Side-chain choices for a minibinder against a bacterial carboxymuconolactone decarboxylase family protein

Target sequence: MGTTRPATWSRTTSSSSAGGTPVSEFTPRIDRRSFRRLAAPVADALAAIDSAAVAAGLEADLLELVKLRASQMNGCAFCVQYHLNVARAQQVAREKLDLLVAWREVDVYTDRERAALAWTEVLTEVELGVADDDFDEAREVFSENELAHLSAAIGAINAWNRISVGFRFAPELPGPRKLETV

Starting binder sequence: MQEYADELYRKVSEKSPRYGKVLKKLLDKILEENDEEQLYYAGFIFEDYLEFGMTHAVEILEKKVQ

Here is the predicted structure of the unmutated complex.
């Protein structure tokens, strides 16, 4: 008899490549090593934006939360894992990382962190518009200089998110460190 | 732990004596406490520096270890 149930358990992808290994929907298009080889000046420019934000007085831990939140919103697995690794190396409080997806619902963030996260969400979904109230709330917490640098850092992580998702950079998942990786 | 830490330290110090000093301070504590989790994260940061030239996270760690 006919079934109305779709075959959702199938994992066969319709992909083929001449003379080689099967390509999966998780195979990078241009992997991170290749991107760095091809576009080192771009990677350096994006990284310099983060360094400028710290030099302007923005807290490094706050900036990692900003980058992690934007990466969650954009669905960038590589960037989520990257910034979790960095944040954990910096010893950002575990609850700040674990609860970030629901940051409005918990009282574990500083006023500056909450303002930065709100501004991150507004600028990451920029197509929904930026209200005067959004800007005014950010300015109550951040100086003009701080907000300029924060906004540029938000732009930079959004650029990385787009590059990483577009090229399918593979996340660096946790595991034992090996001599051959050094 | 020790073999990996020694090799990482050697390579980082060859590329940057400054960042080698940062790594040394971190590794001394990591190895003393047998903290495999922090070895993973420090390893990630410094391998990212070695392979991709990313210095931002290294410099943040530098400020934290003085």
């Amino acid at each position: 008899m006919g079934t109305t149930r779709p075959a959702t358990w199938s994992r066969t992808t319709s992909s083929s490549s001449a003379g080689g290994t099967p390509v999966s929907e998780f195979t990078p298009r241009i992997d991170r090593r290749s991107f760095r080889r091809l576009a080192a000046p771009v990677a350096d420019a994006l990284a310099a934006i983060d360094s400028a934000a710290v030099a302007a007085g923005l807290e490094a831990d706050l900036l990692e939360l900003v980058k992690l939140r934007a990466s969650q919103m954009n669905g960038c697995a590589f960037c989520v894992q990257y910034h979790l690794n960095v944040a954990r190396a910096q010893q950002v409080a575990r609850e700040k990382l674990d609860l970030l997806v629901a940051w409005r619902e918990v009282d574990v963030y500083t006023d500056r962190e909450r303002a930065a996260l709100a501004w991150t969400e507004v600028l990451t979904e920029v197509e929904l518009g930026v209200a005067d109230d959004d800007f005014d709330e950010a300015r109550e917490v951040f100086s003009e200089n701080e907000l300029a640098h924060l906004s540029a850092a938000i732009g930079a992580i959004n650029a990385w998110n787009r590059i990483s998702v577009g090229f399918r950079f593979a996340p660096e998942l946790p595991g034992p460190r090996k001599l051959e990786t050094v | 732990m020790q073999e990996y830490a020694d090799e990482l330290y050697r390579k980082v110090s060859e590329k940057s004596p400054r960042y080698g000093k940062v790594l040394k301070k971190l590794l001394d504590k990591i190895l003393e406490e047998n903290d495999e989790e922090q070895l993973y994260y420090a390893g990630f940061i410094f391998e990212d520096y070695l392979e991709f030239g990313m210095t931002h996270a290294v410099e943040i760690l530098e400020k934290k270890v003085q």

The site on this carboxymuconolactone decarboxylase family protein spans several helices, including target residues Arg32 and Tyr82 to Gln90, and a stretch near the C-terminus. The 66-residue binder meets it with helices 1, 3 and 4. All structures and binding effects here come from prediction rather than measurement. Each trial makes one or more swaps in the parent sequence, the best binder so far.

Problem: Binder Tyr4 lies against the target's C-terminal stretch, while binder Lys64 pairs with target Asp61 and hydrogen-bonds to the target's Gln90 backbone. What does Y4Q/K64S do?

Solution: The calculation disfavors it. Neither new residue keeps a steady contact, and binder Glu7 and Lys11 let go of target Val182. Either swap could be responsible.

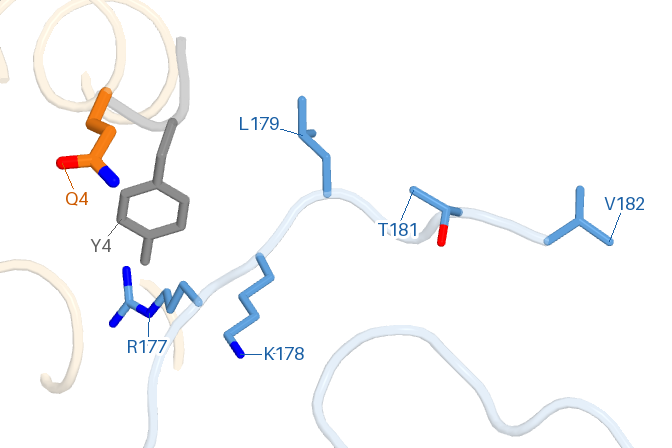
Y4Q, with the old side chain gray, the new one orange, and target residues including Arg177, Leu179 and Val182 blue. Dashes in these pictures mark polar contacts in a single prediction; the text follows the consensus of the predictions, so the two can differ.

Problem: Binder Phe44, in helix 3, rests on target Tyr82, Asn85 and Glu172. Binder Ile60, in helix 4, meets target Val54, Ala60 and Gln90. How does F44V/I60L fare?

Solution: It is strongly disfavored. No reliable bound arrangement emerges, so there are no contacts to interpret.

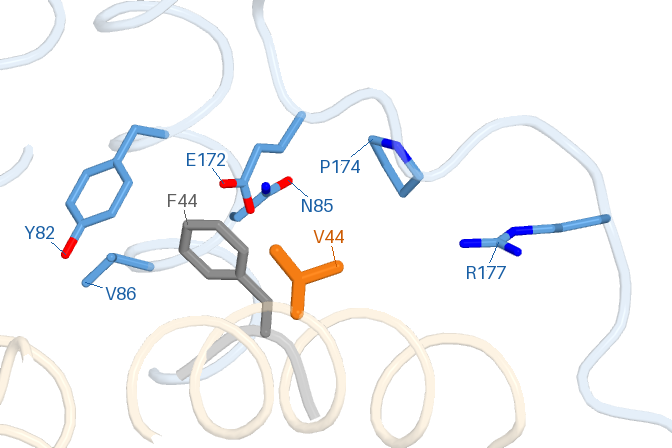
F44V beside target Tyr82, Asn85 and Glu172.

Problem: F44L alone replaces that same ring, beside target Tyr82, with a branched aliphatic chain. What follows?

Solution: The calculation strongly disfavors this swap and cannot place the binder with confidence. Hydrophobicity alone seems insufficient here, and the broad, flat ring probably matters.

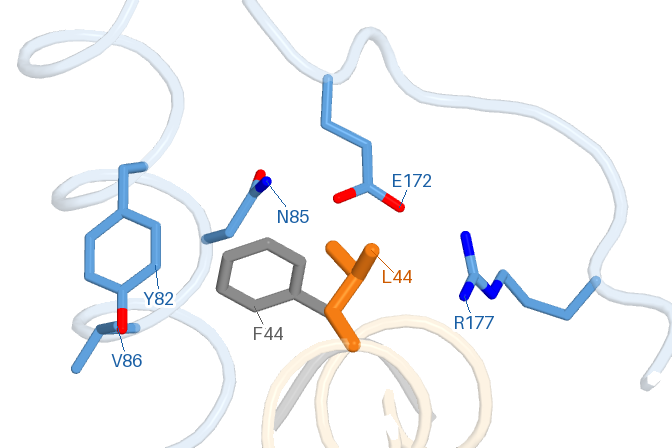
F44L near target Tyr82, Asn85 and Val86.

Problem: F44V/I60A shrinks the binder side chains facing target Tyr82 and Val54, respectively. How does it compare?

Solution: It falls far below the parent sequence. Binder Val44 reaches only target Asn85, binder Ala60 merely grazes the target, and binder His56 loses its contacts with target Ser51 and Val54. Both helices appear to be left underpacked.

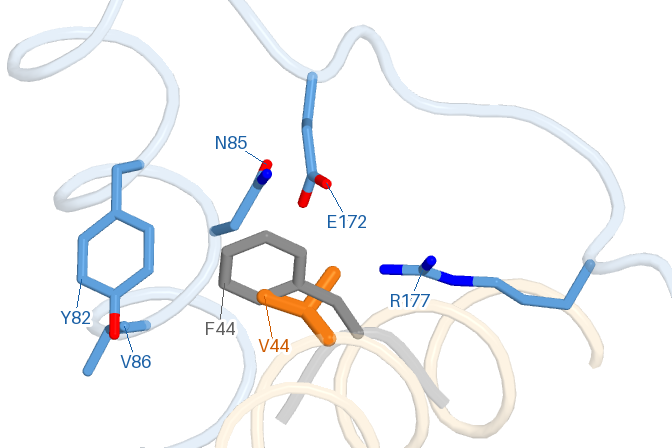
F44V with target Tyr82, Asn85 and Val86.

Problem: Binder Leu61, in helix 4, leans on target Gln90. What happens with the aromatic swap L61F?

Solution: The swap is disfavored. The ring settles against target Ala89 instead, a shift that does not by itself explain the result.

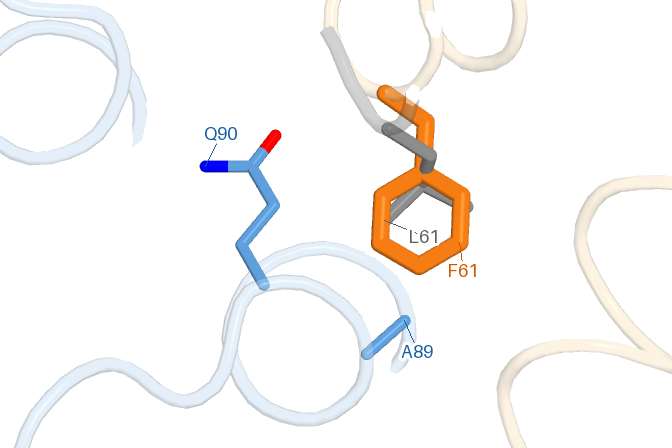
L61F beside target Ala89 and Gln90.

Problem: Binder Tyr40, in helix 3, hydrogen-bonds to target Asn85 and makes extensive contact with the target stretch from Glu172 to Arg177. Binder Leu61 touches target Gln90. What comes of Y40S/L61Y?

Solution: The calculation is essentially indifferent, and the parent sequence stays. Binder Ser40 and Tyr61 hydrogen-bond to the target backbone at Gly175 and Ala89, respectively. These bonds may offset the lost contacts, though the two effects cannot be separated.

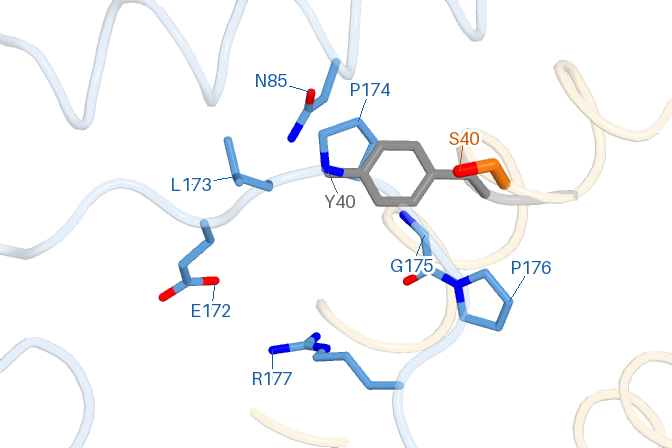
Y40S among target Asn85, Pro174, Gly175 and Arg177.

Problem: Binder Leu8, in helix 1, touches target Val182, and binder Tyr40 has the network just described. Where does L8Y/Y40Q land?

Solution: It comes out about level and is not kept. Binder Tyr8 has no stable partner, while binder Gln40 hydrogen-bonds to the backbone of target Pro174 and Gly175. This loop seems able to accept several polar side chains.

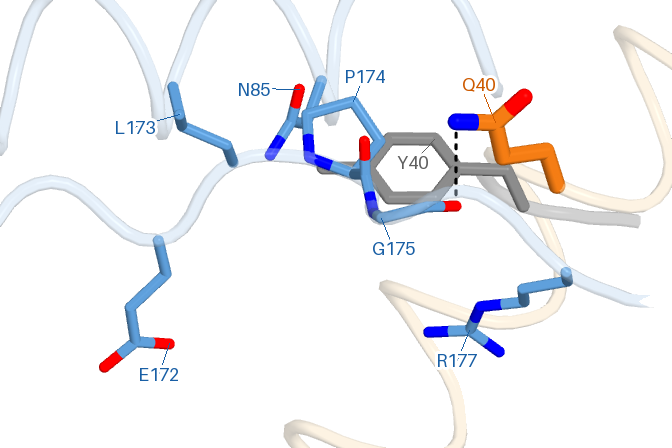
Y40Q near target Asn85, Pro174 and Gly175.

Problem: In helix 3, binder Tyr41 covers target Asn85, Arg88 and Ala89, whereas binder Leu50 only brushes target Val182. What is the effect of Y41F/L50E?

Solution: The pair is heavily disfavored, with no dependable model of the complex. The missing hydroxyl might matter, or a charge replacing leucine might disturb the binder's own packing.

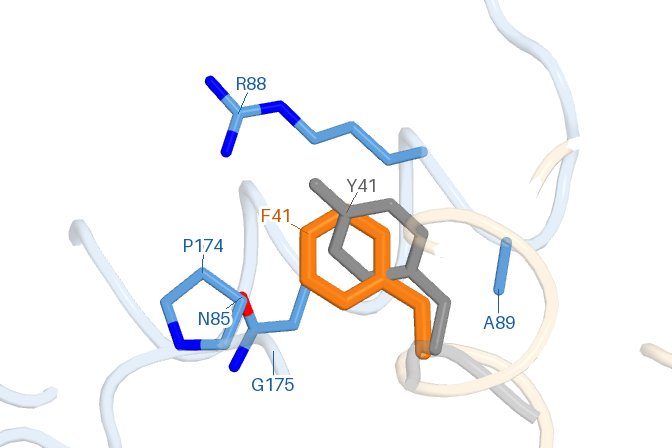
Y41F facing target Asn85, Arg88 and Ala89.

Problem: Binder Asp48, in helix 3, forms a salt bridge with target Arg32, and both touches and hydrogen-bonds to target Tyr82. What does one extra methylene, D48E, do?

Solution: The calculation favors it, and it enters the parent sequence. Binder Glu48 keeps the salt bridge and hydrogen bond. It gains no partner, but its longer reach may give those interactions better geometry.

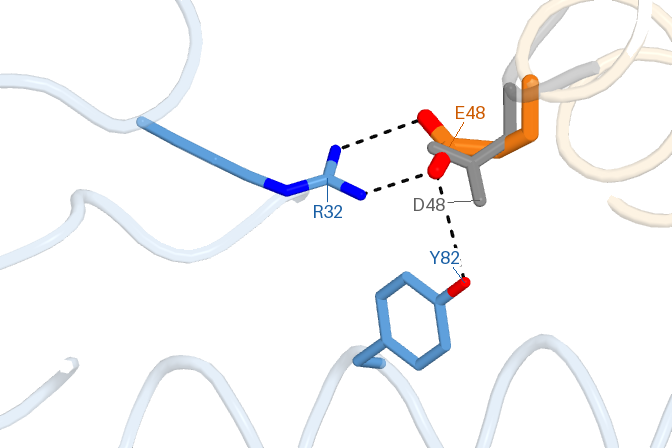
D48E with target Arg32 and Tyr82.

Problem: Binder Phe44 sits against target Tyr82 and Asn85, and binder Lys63, in helix 4, scarcely reaches target Val54. How does F44I/K63M fare?

Solution: It is strongly disfavored. Binder Met63 stays peripheral, and binder Ile44 retains only target Asn85. Given the result for F44L, losing the ring is the likelier cause.

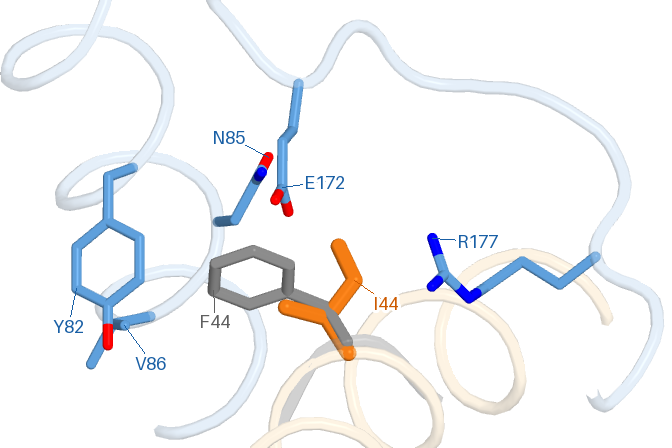
F44I beside target Tyr82, Asn85 and Glu172.

Problem: In helix 3, binder Glu37 forms a salt bridge with target Arg94, and binder Ala42 has no consistent target contact. What about E37L/A42V?

Solution: The pair is favored, and both swaps carry forward. The salt bridge disappears, binder Val42 just reaches target Ala89, and binder Gln38 gains a hydrogen bond to that alanine's backbone. The helix may sit better, but this trial cannot credit either swap.

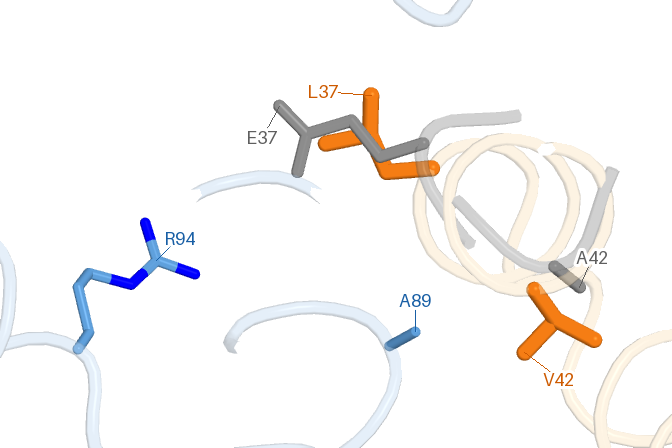
E37L/A42V with target Ala89 and Arg94.

Problem: Binder Tyr41 now contacts target Asn85, Arg88, Ala89 and Pro174. What does Y41M change?

Solution: The calculation disfavors it. Methionine touches the same residues, so the contacts offer no explanation. Perhaps a rigid ring, or its hydroxyl, suits this surface better than a flexible chain.

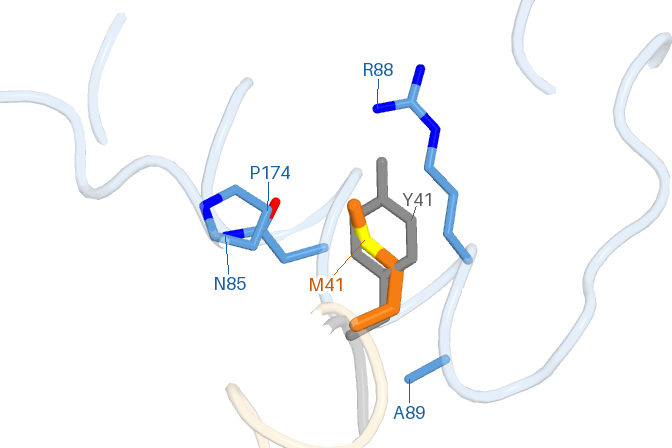
Y41M among target Asn85, Arg88, Ala89 and Pro174.

Problem: L61S puts a small polar residue where binder Leu61 meets target Gln90. What is the result?

Solution: The outcome is roughly unchanged, and leucine stays. Binder Ser61 makes no lasting contact, which suggests that the leucine's packing contributes little.

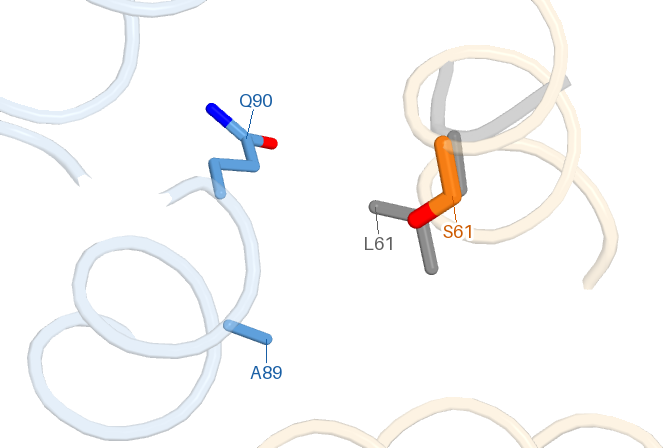
L61S near target Ala89 and Gln90.

Problem: In helix 4, binder Ala57 has no steady target partner, while binder Ile60 touches target Val54, Ala60 and Gln90. How does A57Y/I60V compare?

Solution: Favored by the calculation, it becomes the parent sequence. Binder Tyr57 hydrogen-bonds to target Lys67 and lies against target Tyr82 and Val86, while binder Val60 keeps target Ala60 and Gln90. The tyrosine plausibly fills unused space, although neither swap is tested alone.

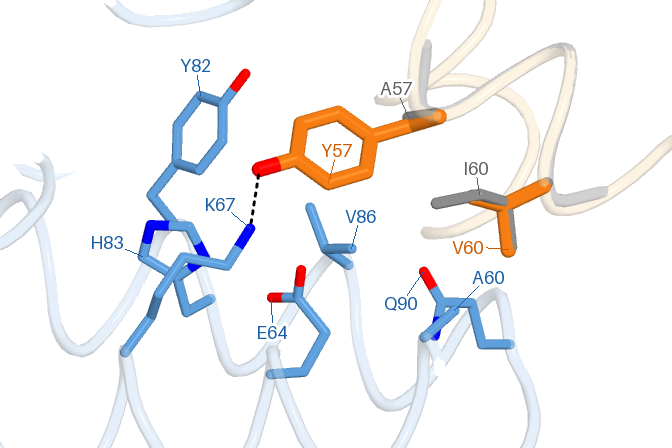
A57Y/I60V with target Ala60, Lys67, Tyr82, Val86 and Gln90.

Problem: Binder Leu37 makes no sustained contact with the target. What happens when L37E restores the glutamate?

Solution: The swap is favored and kept. The earlier salt bridge does not return, though binder Tyr4 and Tyr40 gain contact with target Pro176. Direct contacts do not explain the gain, and a charged residue may simply suit an exposed position.

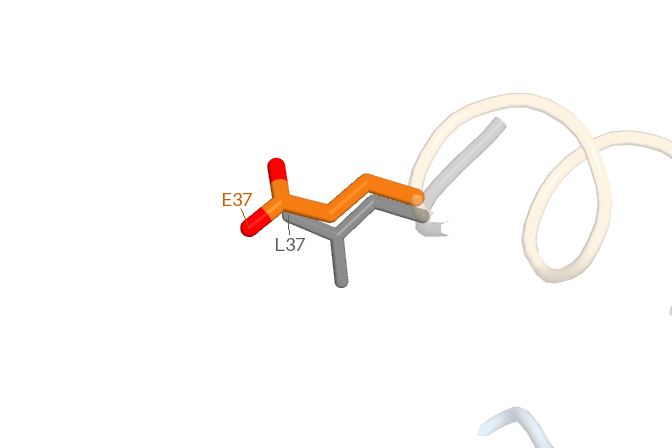
L37E, with no target residue close enough to draw.

The best design overall carries A42V/D48E/A57Y/I60V. The calculation strongly favors it over the start and models its interface with confidence.

Final binder sequence: MQEYADELYRKVSEKSPRYGKVLKKLLDKILEENDEEQLYYVGFIFEEYLEFGMTHYVEVLEKKVQ

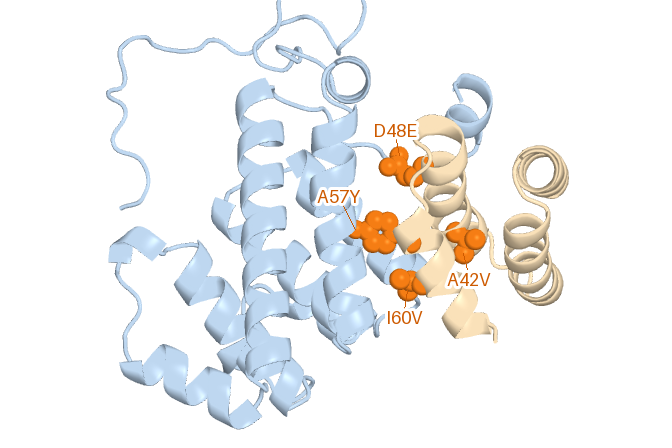
The final complex, with the target pale blue, the binder pale orange, and side chains that differ from the start as orange spheres.

The predictions favor a binder that sets aromatic side chains against the target helix running from Tyr82 to Ala89. Binder Phe44 is the clearest case, joined by Tyr41 and by Tyr57, which is favored together with Val60. Binder position 48 prefers glutamate to aspartate for reaching target Arg32 and Tyr82. Glutamate beats leucine at binder position 37, while the support for valine at 42 comes only from a paired swap.

Binder position 40 appears to tolerate smaller polar residues, at least in the pairs tried, and position 61 accepts serine. The changes to avoid in the binder, according to the predictions, are aliphatic residues at 44, methionine at 41, phenylalanine at 61, and the combinations Y41F/L50E and Y4Q/K64S.